The target is an ASCH domain-containing protein from Candidatus Hydrothermota bacterium.

Target sequence: MKFMILNFSPEFLQKILDGSKRITLRKGIRKIKAGPCILKADGVELRALIERADYLRFSELGKEHVKYEGLDSIEELRGLLKRFYPGIEGKSWITAIYFKLEKEVKDGNSETIQRRPR

Starting nanobody, numbered sequentially along the chain: QVQLQESGGGSVQPGGSLTLSCAASGYTFSTNSVGWFRQAPGKENEGVAAIDTGGGSTTYADSVKGRFTISRDNAKDTVYLRMNSLKPEDTAIYYCASFRLRGRIRADDFYWGQGTQVTVSS

The predicted pose of the binder on its target:
């Protein structure tokens, strides 16, 4: 079975790992399927679940998206997106992809992340 | 269940024309808006054209205005994209999607076709 792969800048790895970042905001309307996926950041592959995705305008980003990005303000979120997408405008479409890292505890070990061997 | 199948893609020279079809099966076709989207290699998916349920309201990306025409035939459950004056930058996989515009738009409420390739090259 083929999993969807979501690639991230290395800067997001720690926030993904500690759970403060649970959304990725991609410019455009992207074909997204809920279910198992692989998150790739800084050479690390993480098993995750896409819970849902929404389509909205850049101007419609709000407090929910700020919270799920683990940021403190809408200005910070907009600045982040403008850095990755310099030409983005208020009317630009955004795909908001909500995800959750897979957590599996079987033998008293807490293994939130499956890491690739080097 | 809405199922969408695109057809009409192919290769043409710059300045050429193609007409894409999106055939729907399912009860929701006449109650849904339909859009055409495209994704070129290395580029983001973008909306190209959309048509409302009754066919009276159409929208186009600035890059295709005047060259592309979307229309629908609800008796045949089909939406068309007539593409004239094709340019190399129109090269992409073209997808049709059926959706309702009500409040928050969930990606699961978009019904996507599998896509058809359009290639414009000399």
């Amino acid at each position: 079975m083929k999993f969807m792969i979501l690639n991230f800048s290395p800067e997001f790895l720690q926030k993904i790992l500690d759970g403060s970042k649970r959304i990725t905001l991609r410019k455009g309307i992207r074909k997204i399927k809920a279910g198992p996926c692989i998150l790739k950041a800084d050479g690390v592959e993480l098993r995750a679940l896409i819970e849902r995705a929404d389509y909205l305008r850049f101007s419609e980003l709000g407090k929910e998206h700020v919270k799920y990005e683990g940021l403190d303000s809408i200005e910070e979120l907009r600045g982040l997106l403008k850095r990755f997408y310099p030409g983005i405008e208020g009317k630009s479409w955004i795909t908001a992809i909500y995800f959750k890292l897979e957590k599996e505890v079987k033998d008293g070990n807490s293994e939130t992340i499956q890491r690739r061997p080097r | 269940q809405v199922q969408l199948q695109e057809s009409g893609g192919g290769s043409v020279q710059p300045g050429g024309s193609l007409t894409l079809s999106c055939a729907a099966s399912g009860y929701t076709f006449s109650t849904n808006s339909v859009g055409w989207f495209r994704q070129a290699p290395g580029k983001e998916n973008e909306g190209v054209a959309a048509i409302d349920t009754g066919g009276g309201s159409t929208t186009y990306a600035d890059s295709v205005k005047g060259r592309f025409t979307i229309s629908r035939d609800n008796a045949k459950d089909t939406v068309y994209l007539r593409m004239n004056s094709l340019k190399p930058e129109d090269t992409a996989i073209y997808y049709c999607a059926s959706f309702r515009l009500r409040g928050r738009i969930r990606a699961d409420d978009f019904y996507w076709g599998q896509g058809t390739q359009v290639t414009v090259s000399s």

All structures and binding outcomes here are predictions, with no laboratory measurements behind them.

The binder's Ala107, in the CDR3 loop, lies against target Ala53 and Tyr55 and shares a backbone hydrogen bond with Ala53. True or false: p.Ala107Met changes binding very little? False; predicted binding deteriorates, and the starting design remains the parent. No reliable pose emerges, so perhaps this loop struggles to accommodate the longer side chain.

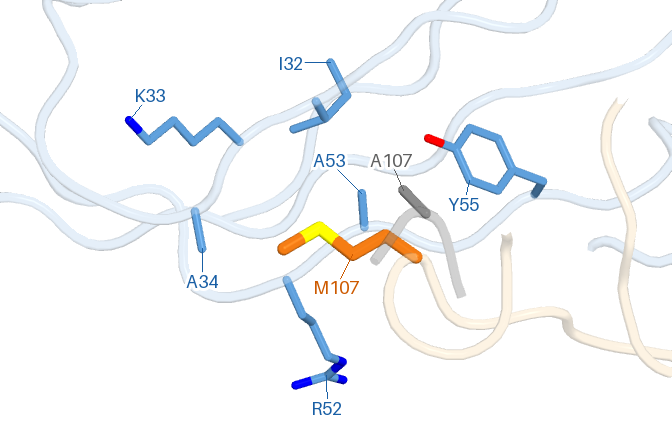
p.Ala107Met near target Ala53 and Tyr55, with the old side chain gray, the new one orange and target residues blue. These views use one predicted model apiece and draw its polar contacts as dashes; the text goes by what most predictions agree on, which may be fewer bonds.

Besides Ala107, CDR3 places Arg106 near the like-charged target Arg52 and Phe110 against target Tyr55. What is the call on p.Arg106His/p.Ala107Pro/p.Phe110Met: keep, cut or indifferent? Cut; modelled binding worsens, and placement is uncertain. Proline cannot donate a backbone hydrogen bond, which may matter at 107, but the replacements are not tested separately.

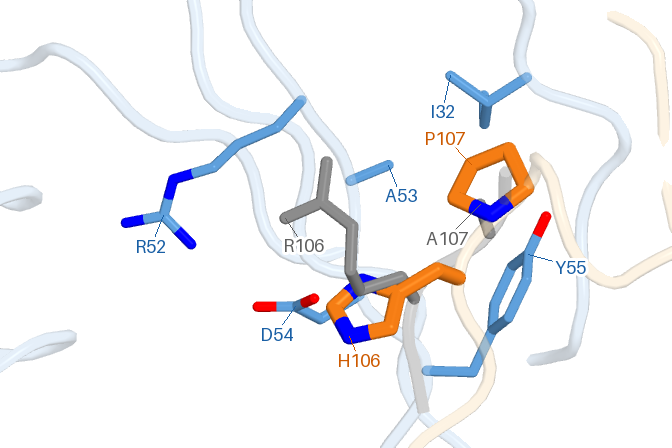
p.Arg106His/p.Ala107Pro near target Arg52, Ala53 and Tyr55.

Does p.Phe110Val, which removes the binder's ring from beside target Tyr55, compromise binding? It doesn't; predicted binding strengthens, and this variant becomes the parent. Val110 still meets Tyr55, while binder Leu101 gains contact with target Trp93 and binder Asn45 leaves target Ile29. The smaller side chain may let the loop settle differently.

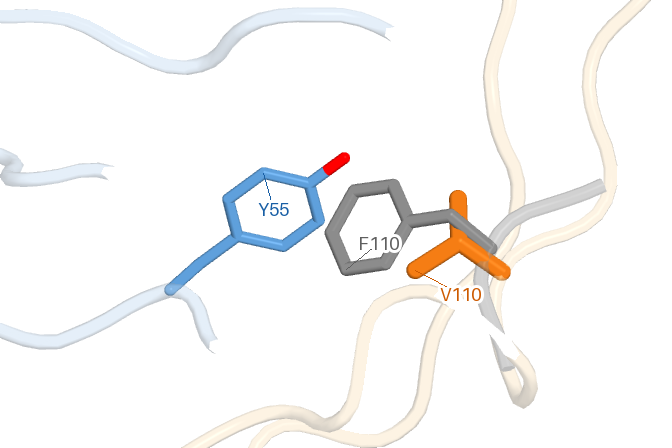
p.Phe110Val beside target Tyr55.

Binder Asn32 and Ser33, in CDR1, make no lasting target contact, whereas Val110 touches target Tyr55. Is p.Asn32Tyr/p.Ser33Ala/p.Val110Phe harmful or helpful? Harmful, by prediction, with no dependable pose. Restoring phenylalanine probably undoes the previous gain, though the CDR1 replacements may contribute.

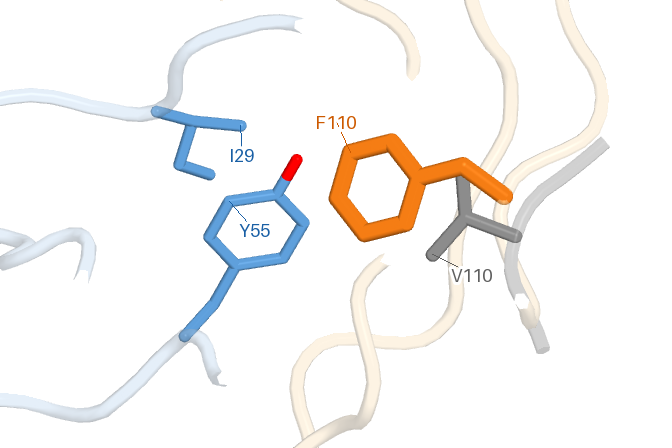
p.Val110Phe near target Ile29 and Tyr55.

Does p.Ala107Ile, at the binder's contact with target Ala53 and Tyr55, reduce affinity? Yes, computed affinity seems to decrease, and the complex is poorly defined. Branching next to the backbone could crowd the hydrogen bond to Ala53.

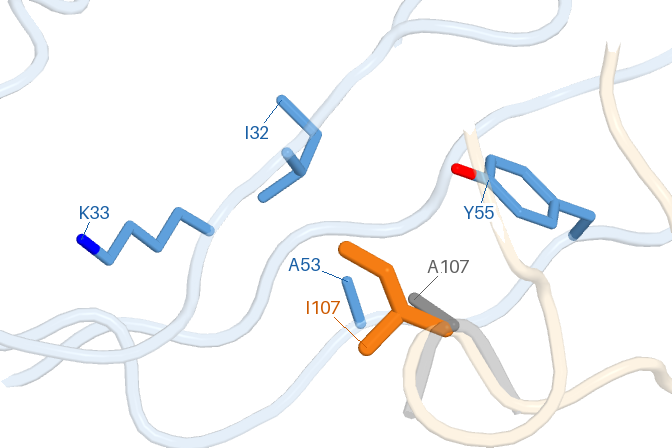
p.Ala107Ile near target Ile32, Ala53 and Tyr55.

Binder Arg104 forms salt bridges with target Asp54 and Glu64. Binder Ile105 nestles against target Tyr55 and Trp93, with a backbone hydrogen bond to Tyr55, and binder Arg106 grazes target Ala53 and Asp54. Which binds more strongly, p.Arg104Pro/p.Ile105Arg/p.Arg106Ser or the parent? The parent, by a wide predicted margin. The variant finds no convincing pose, plausibly because it gives up charge pairing and hydrophobic packing together.

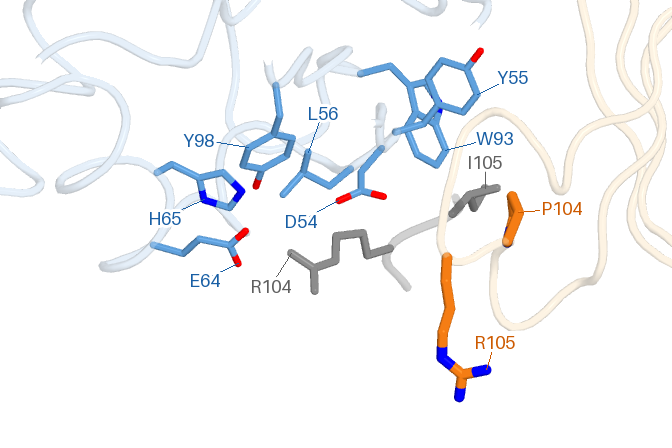
p.Arg104Pro/p.Ile105Arg laid onto the parent's pose, near target Asp54, Tyr55, Glu64 and Trp93.

True or false: p.Arg104Asn, at the binder's salt bridges to target Asp54 and Glu64, makes little difference? False; predicted binding deteriorates sharply, with no clear pose. Asparagine is short and neutral, so it probably cannot serve both acidic partners.

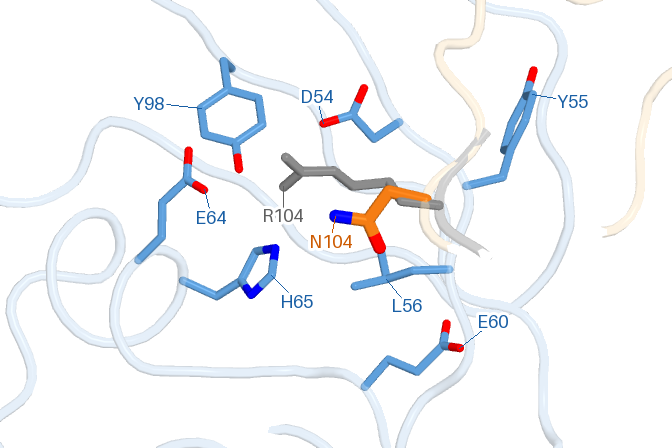
p.Arg104Asn near target Asp54 and Glu64.

Keep, cut or indifferent on p.Ala107Gly, which removes the binder's methyl group from target Ala53 and Tyr55? Cut; modelled binding is far worse and the position of the binder is unresolved. Glycine offers no side chain to pack and may loosen the loop.

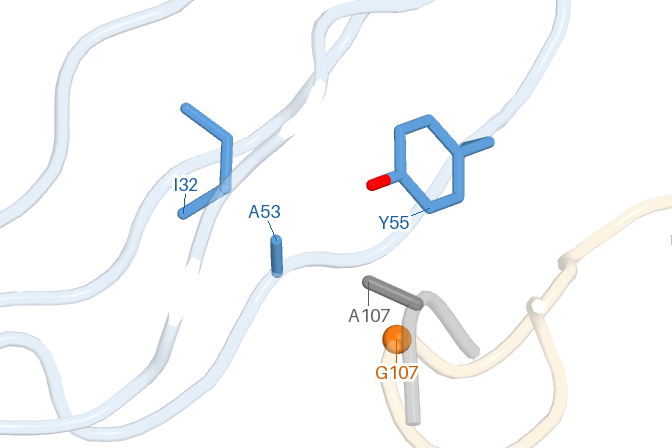
p.Ala107Gly near target Ala53 and Tyr55.

Does p.Ala107Leu, a larger group at that same contact with target Ala53 and Tyr55, compromise binding? Yes, severely in the prediction, and no trustworthy pose remains. Hydrophobicity alone seems insufficient, and leucine's forked shape may fit badly.

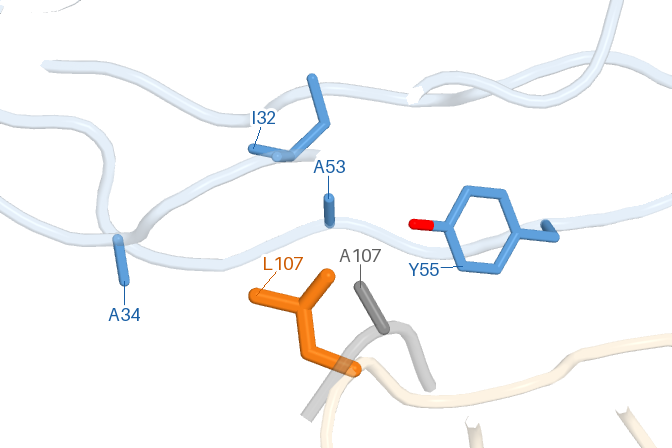
p.Ala107Leu near target Ile32, Ala34, Ala53 and Tyr55.

Binder Ile105 touches both Tyr55 and Trp93 of the target. Is its isomer, p.Ile105Leu, harmful or helpful? It is predicted to be harmful. Leu105 preserves the backbone hydrogen bond and packing with Tyr55 but loses Trp93, suggesting that the position of the branch matters.

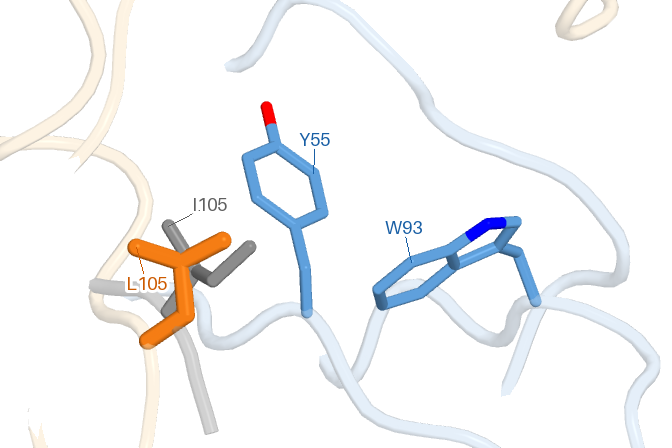
p.Ile105Leu beside target Tyr55 and Trp93.

Does p.Ile105His, at the binder's contact with those two target rings, reduce affinity? Yes, computed affinity seems to fall steeply, without a settled pose. A flat, polar imidazole is probably a poor substitute for isoleucine's branched hydrocarbon.

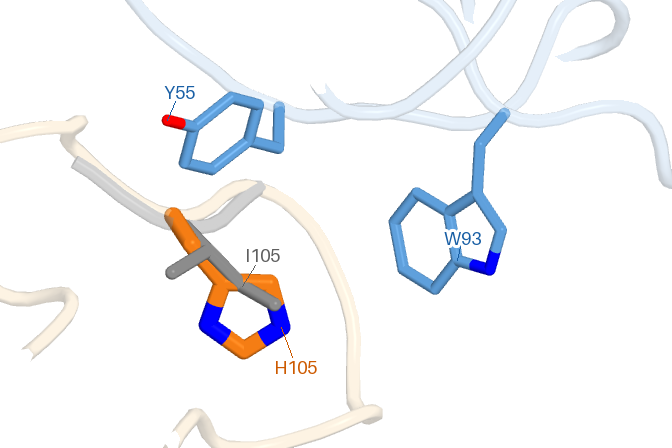
p.Ile105His beside target Tyr55 and Trp93.

Binder Gly103, in CDR3, just brushes target Tyr55 and Glu60. How does p.Gly103Pro rank against the parent? The variant appears stronger in the prediction and becomes the parent. Pro103 makes only glancing contact with target Tyr55, Leu56, Arg57 and Glu60, so the gain may come from stiffening the loop.

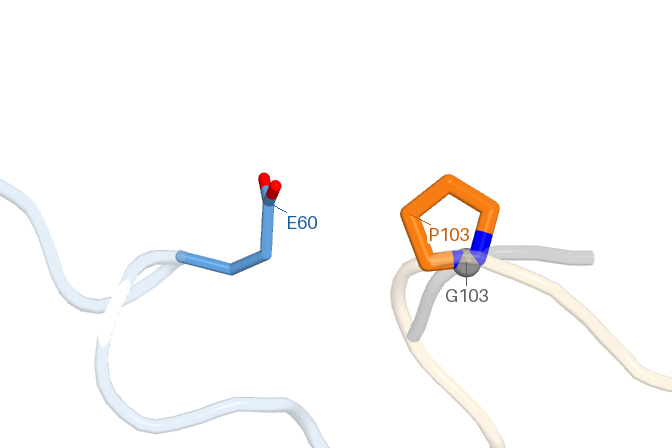
p.Gly103Pro near target Glu60.

Next to Pro103, binder Arg104 pairs with target Asp54 and Glu64, hydrogen-bonds to target Tyr98 and lies near target Arg52. Binder Ile105 still holds target Tyr55 and Trp93. True or false: p.Pro103Leu/p.Arg104Glu/p.Ile105Val leaves binding much the same? False; predicted binding deteriorates greatly, and no firm pose is found. Glutamate facing two acidic residues is a likely cause, though its effect is not isolated.

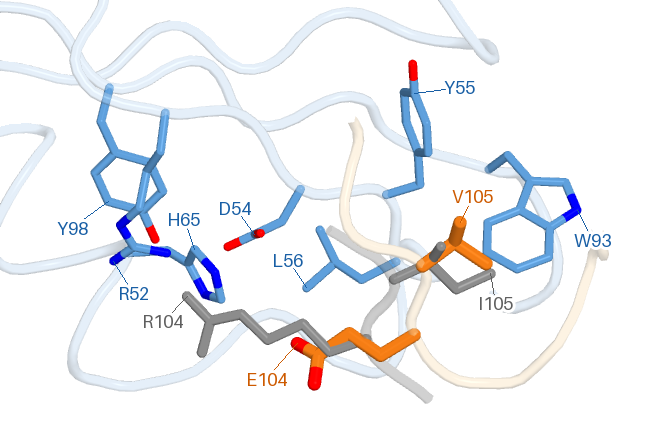
p.Arg104Glu/p.Ile105Val near target Asp54, Tyr55 and Trp93.

What is the call on p.Ile105Lys, at the binder's contact with target Tyr55 and Trp93? Cut; modelled binding worsens drastically, leaving the pose in doubt. Lysine brings a charge and a flexible chain to a site that seems to prefer compact hydrophobic packing.

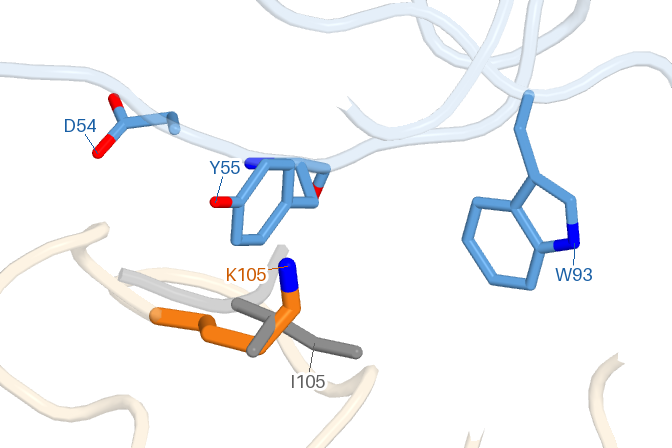
p.Ile105Lys near target Asp54, Tyr55 and Trp93.

Binder Val110 rests on target Tyr55. Does p.Val110Trp compromise binding? Yes, predicted binding is badly compromised, with no credible pose. Together with phenylalanine's poorer showing, this suggests that large rings crowd the position.

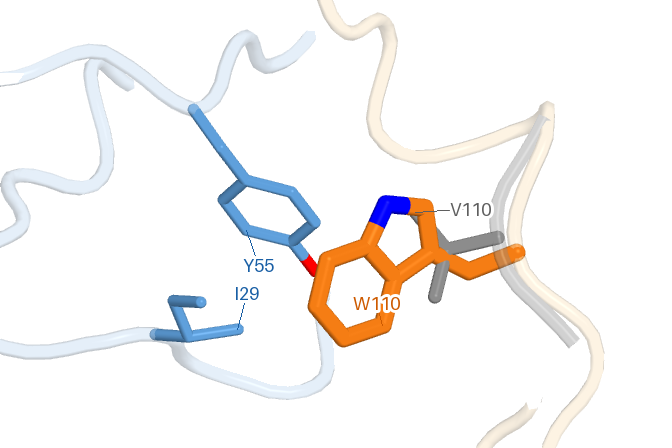
p.Val110Trp near target Ile29 and Tyr55.

Binder Pro103 skims the target around Glu60, Arg104 bridges target Asp54 and Glu64, and Ala107 meets target Ala53 and Tyr55. Is p.Pro103Leu/p.Arg104Gly/p.Ala107Gly harmful or helpful? Very harmful, as computed, and the binder cannot be placed reliably. Lost salt bridges and a floppier loop could both contribute, and glycine at 107 has already fared poorly alone.

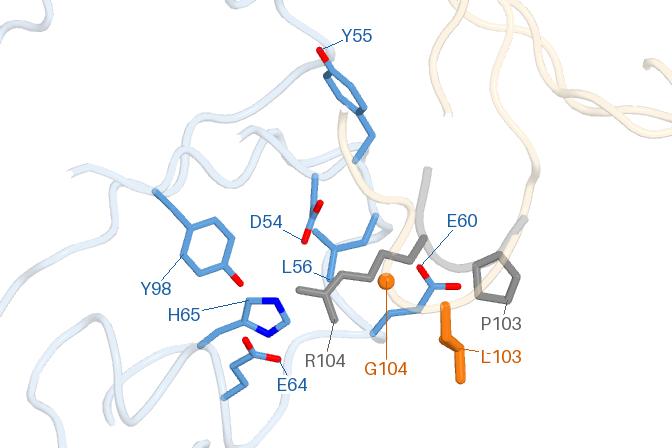
p.Pro103Leu/p.Arg104Gly near target Asp54, Glu60 and Glu64.

Binder Leu101 touches target Trp93, Pro103 lightly meets target Arg57 and Glu60 among others, and Val110 contacts target Tyr55. Does p.Leu101Val/p.Pro103Gly/p.Val110Ile reduce affinity? Yes, predicted affinity seems to drop substantially, and the pose is unclear. Reverting to glycine gives up an earlier gain and valine may fall short of Trp93, but no single cause can be assigned.

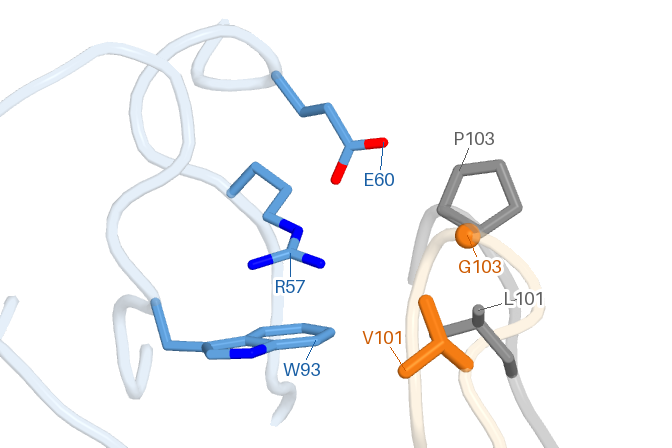
p.Leu101Val/p.Pro103Gly near target Arg57, Glu60 and Trp93.

With Pro103 now in the parent, binder Ile105 still spans target Tyr55 and Trp93. Which binds more strongly, p.Ile105Leu or the parent? The parent, and this time the predicted gap is large. Leucine again keeps Tyr55 and misses Trp93, though the contacts do not explain the bigger penalty.

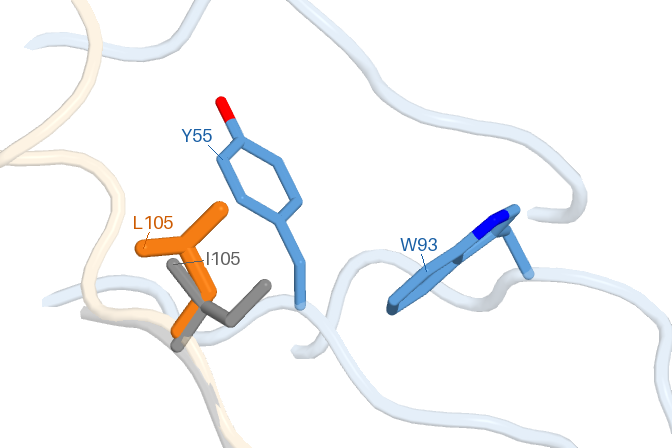
p.Ile105Leu in the Pro103 background, beside target Tyr55 and Trp93.

Binder Asp52, in CDR2, has no stable target contact. Binder Pro103 grazes the target from Tyr55 to Arg57 and at Glu60, and binder Ala107 sits against target Ala53 and Tyr55. True or false: p.Asp52Ser/p.Pro103Arg/p.Ala107Met changes binding very little? False; predicted binding improves, and this variant is retained.

Ser52 makes no lasting contact either, but Arg103 forms a salt bridge with target Glu60. Met107 keeps the backbone hydrogen bond to target Ala53 and packs against target Ile32, Ala34, Arg52, Ala53 and Tyr55. The binder's framework residue Trp112 also gains target Arg30. Methionine alone did worse in the starting design, so its flexible chain may fit only with the other changes present. None of the three replacements can be credited individually.

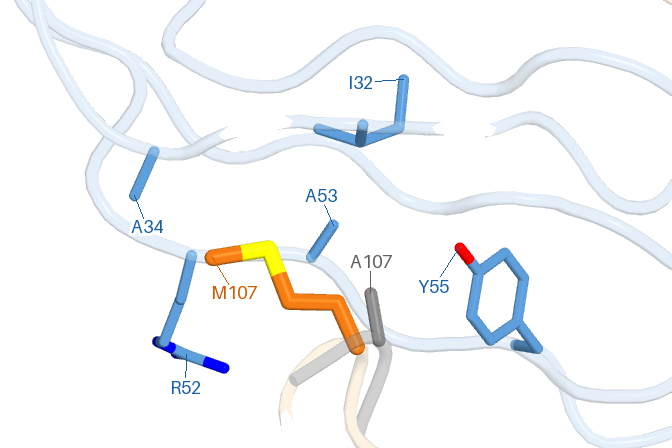
p.Ala107Met among target Ile32, Ala34, Arg52, Ala53 and Tyr55.

This variant is the best overall, carrying p.Asp52Ser/p.Gly103Arg/p.Ala107Met/p.Phe110Val relative to the start. It is predicted to bind far better than the starting design, with moderate confidence in the interface.

Final sequence: QVQLQESGGGSVQPGGSLTLSCAASGYTFSTNSVGWFRQAPGKENEGVAAISTGGGSTTYADSVKGRFTISRDNAKDTVYLRMNSLKPEDTAIYYCASFRLRRRIRMDDVYWGQGTQVTVSS

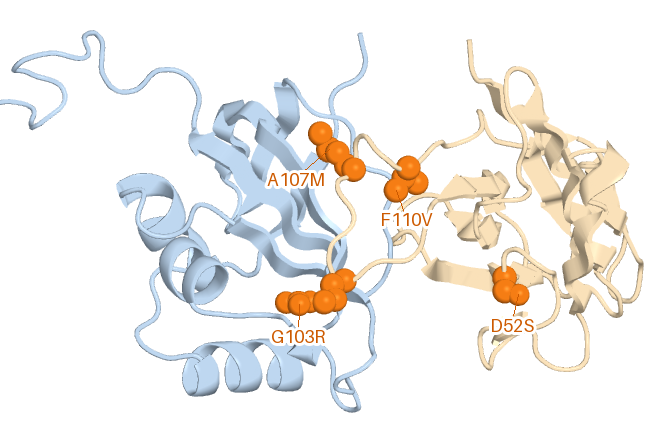
The final complex, with the target pale blue, the binder pale orange and side chains that differ from the start as orange spheres.

What does this target want from a binder? The predictions favor a CDR3 that pairs with the target's strand through backbone hydrogen bonds, from binder 105 to target Tyr55 and binder 107 to target Ala53. They favor arginine at 104 for target Asp54 and Glu64, isoleucine at 105 for target Tyr55 and Trp93, and a compact valine at 110. Binder Leu101 adds packing on target Trp93, while framework residues, including Phe37, Glu44 and Trp112, cover target Ile29 to Lys31.

At binder 103, proline improves on glycine, and the best design has arginine there, reaching target Glu60. At 107, alanine is the safer choice, with methionine favored only in the final combination. The predictions argue against losing the positive charge at 104, putting leucine or polar residues at 105, using glycine or branched side chains at 107, and placing large rings at 110.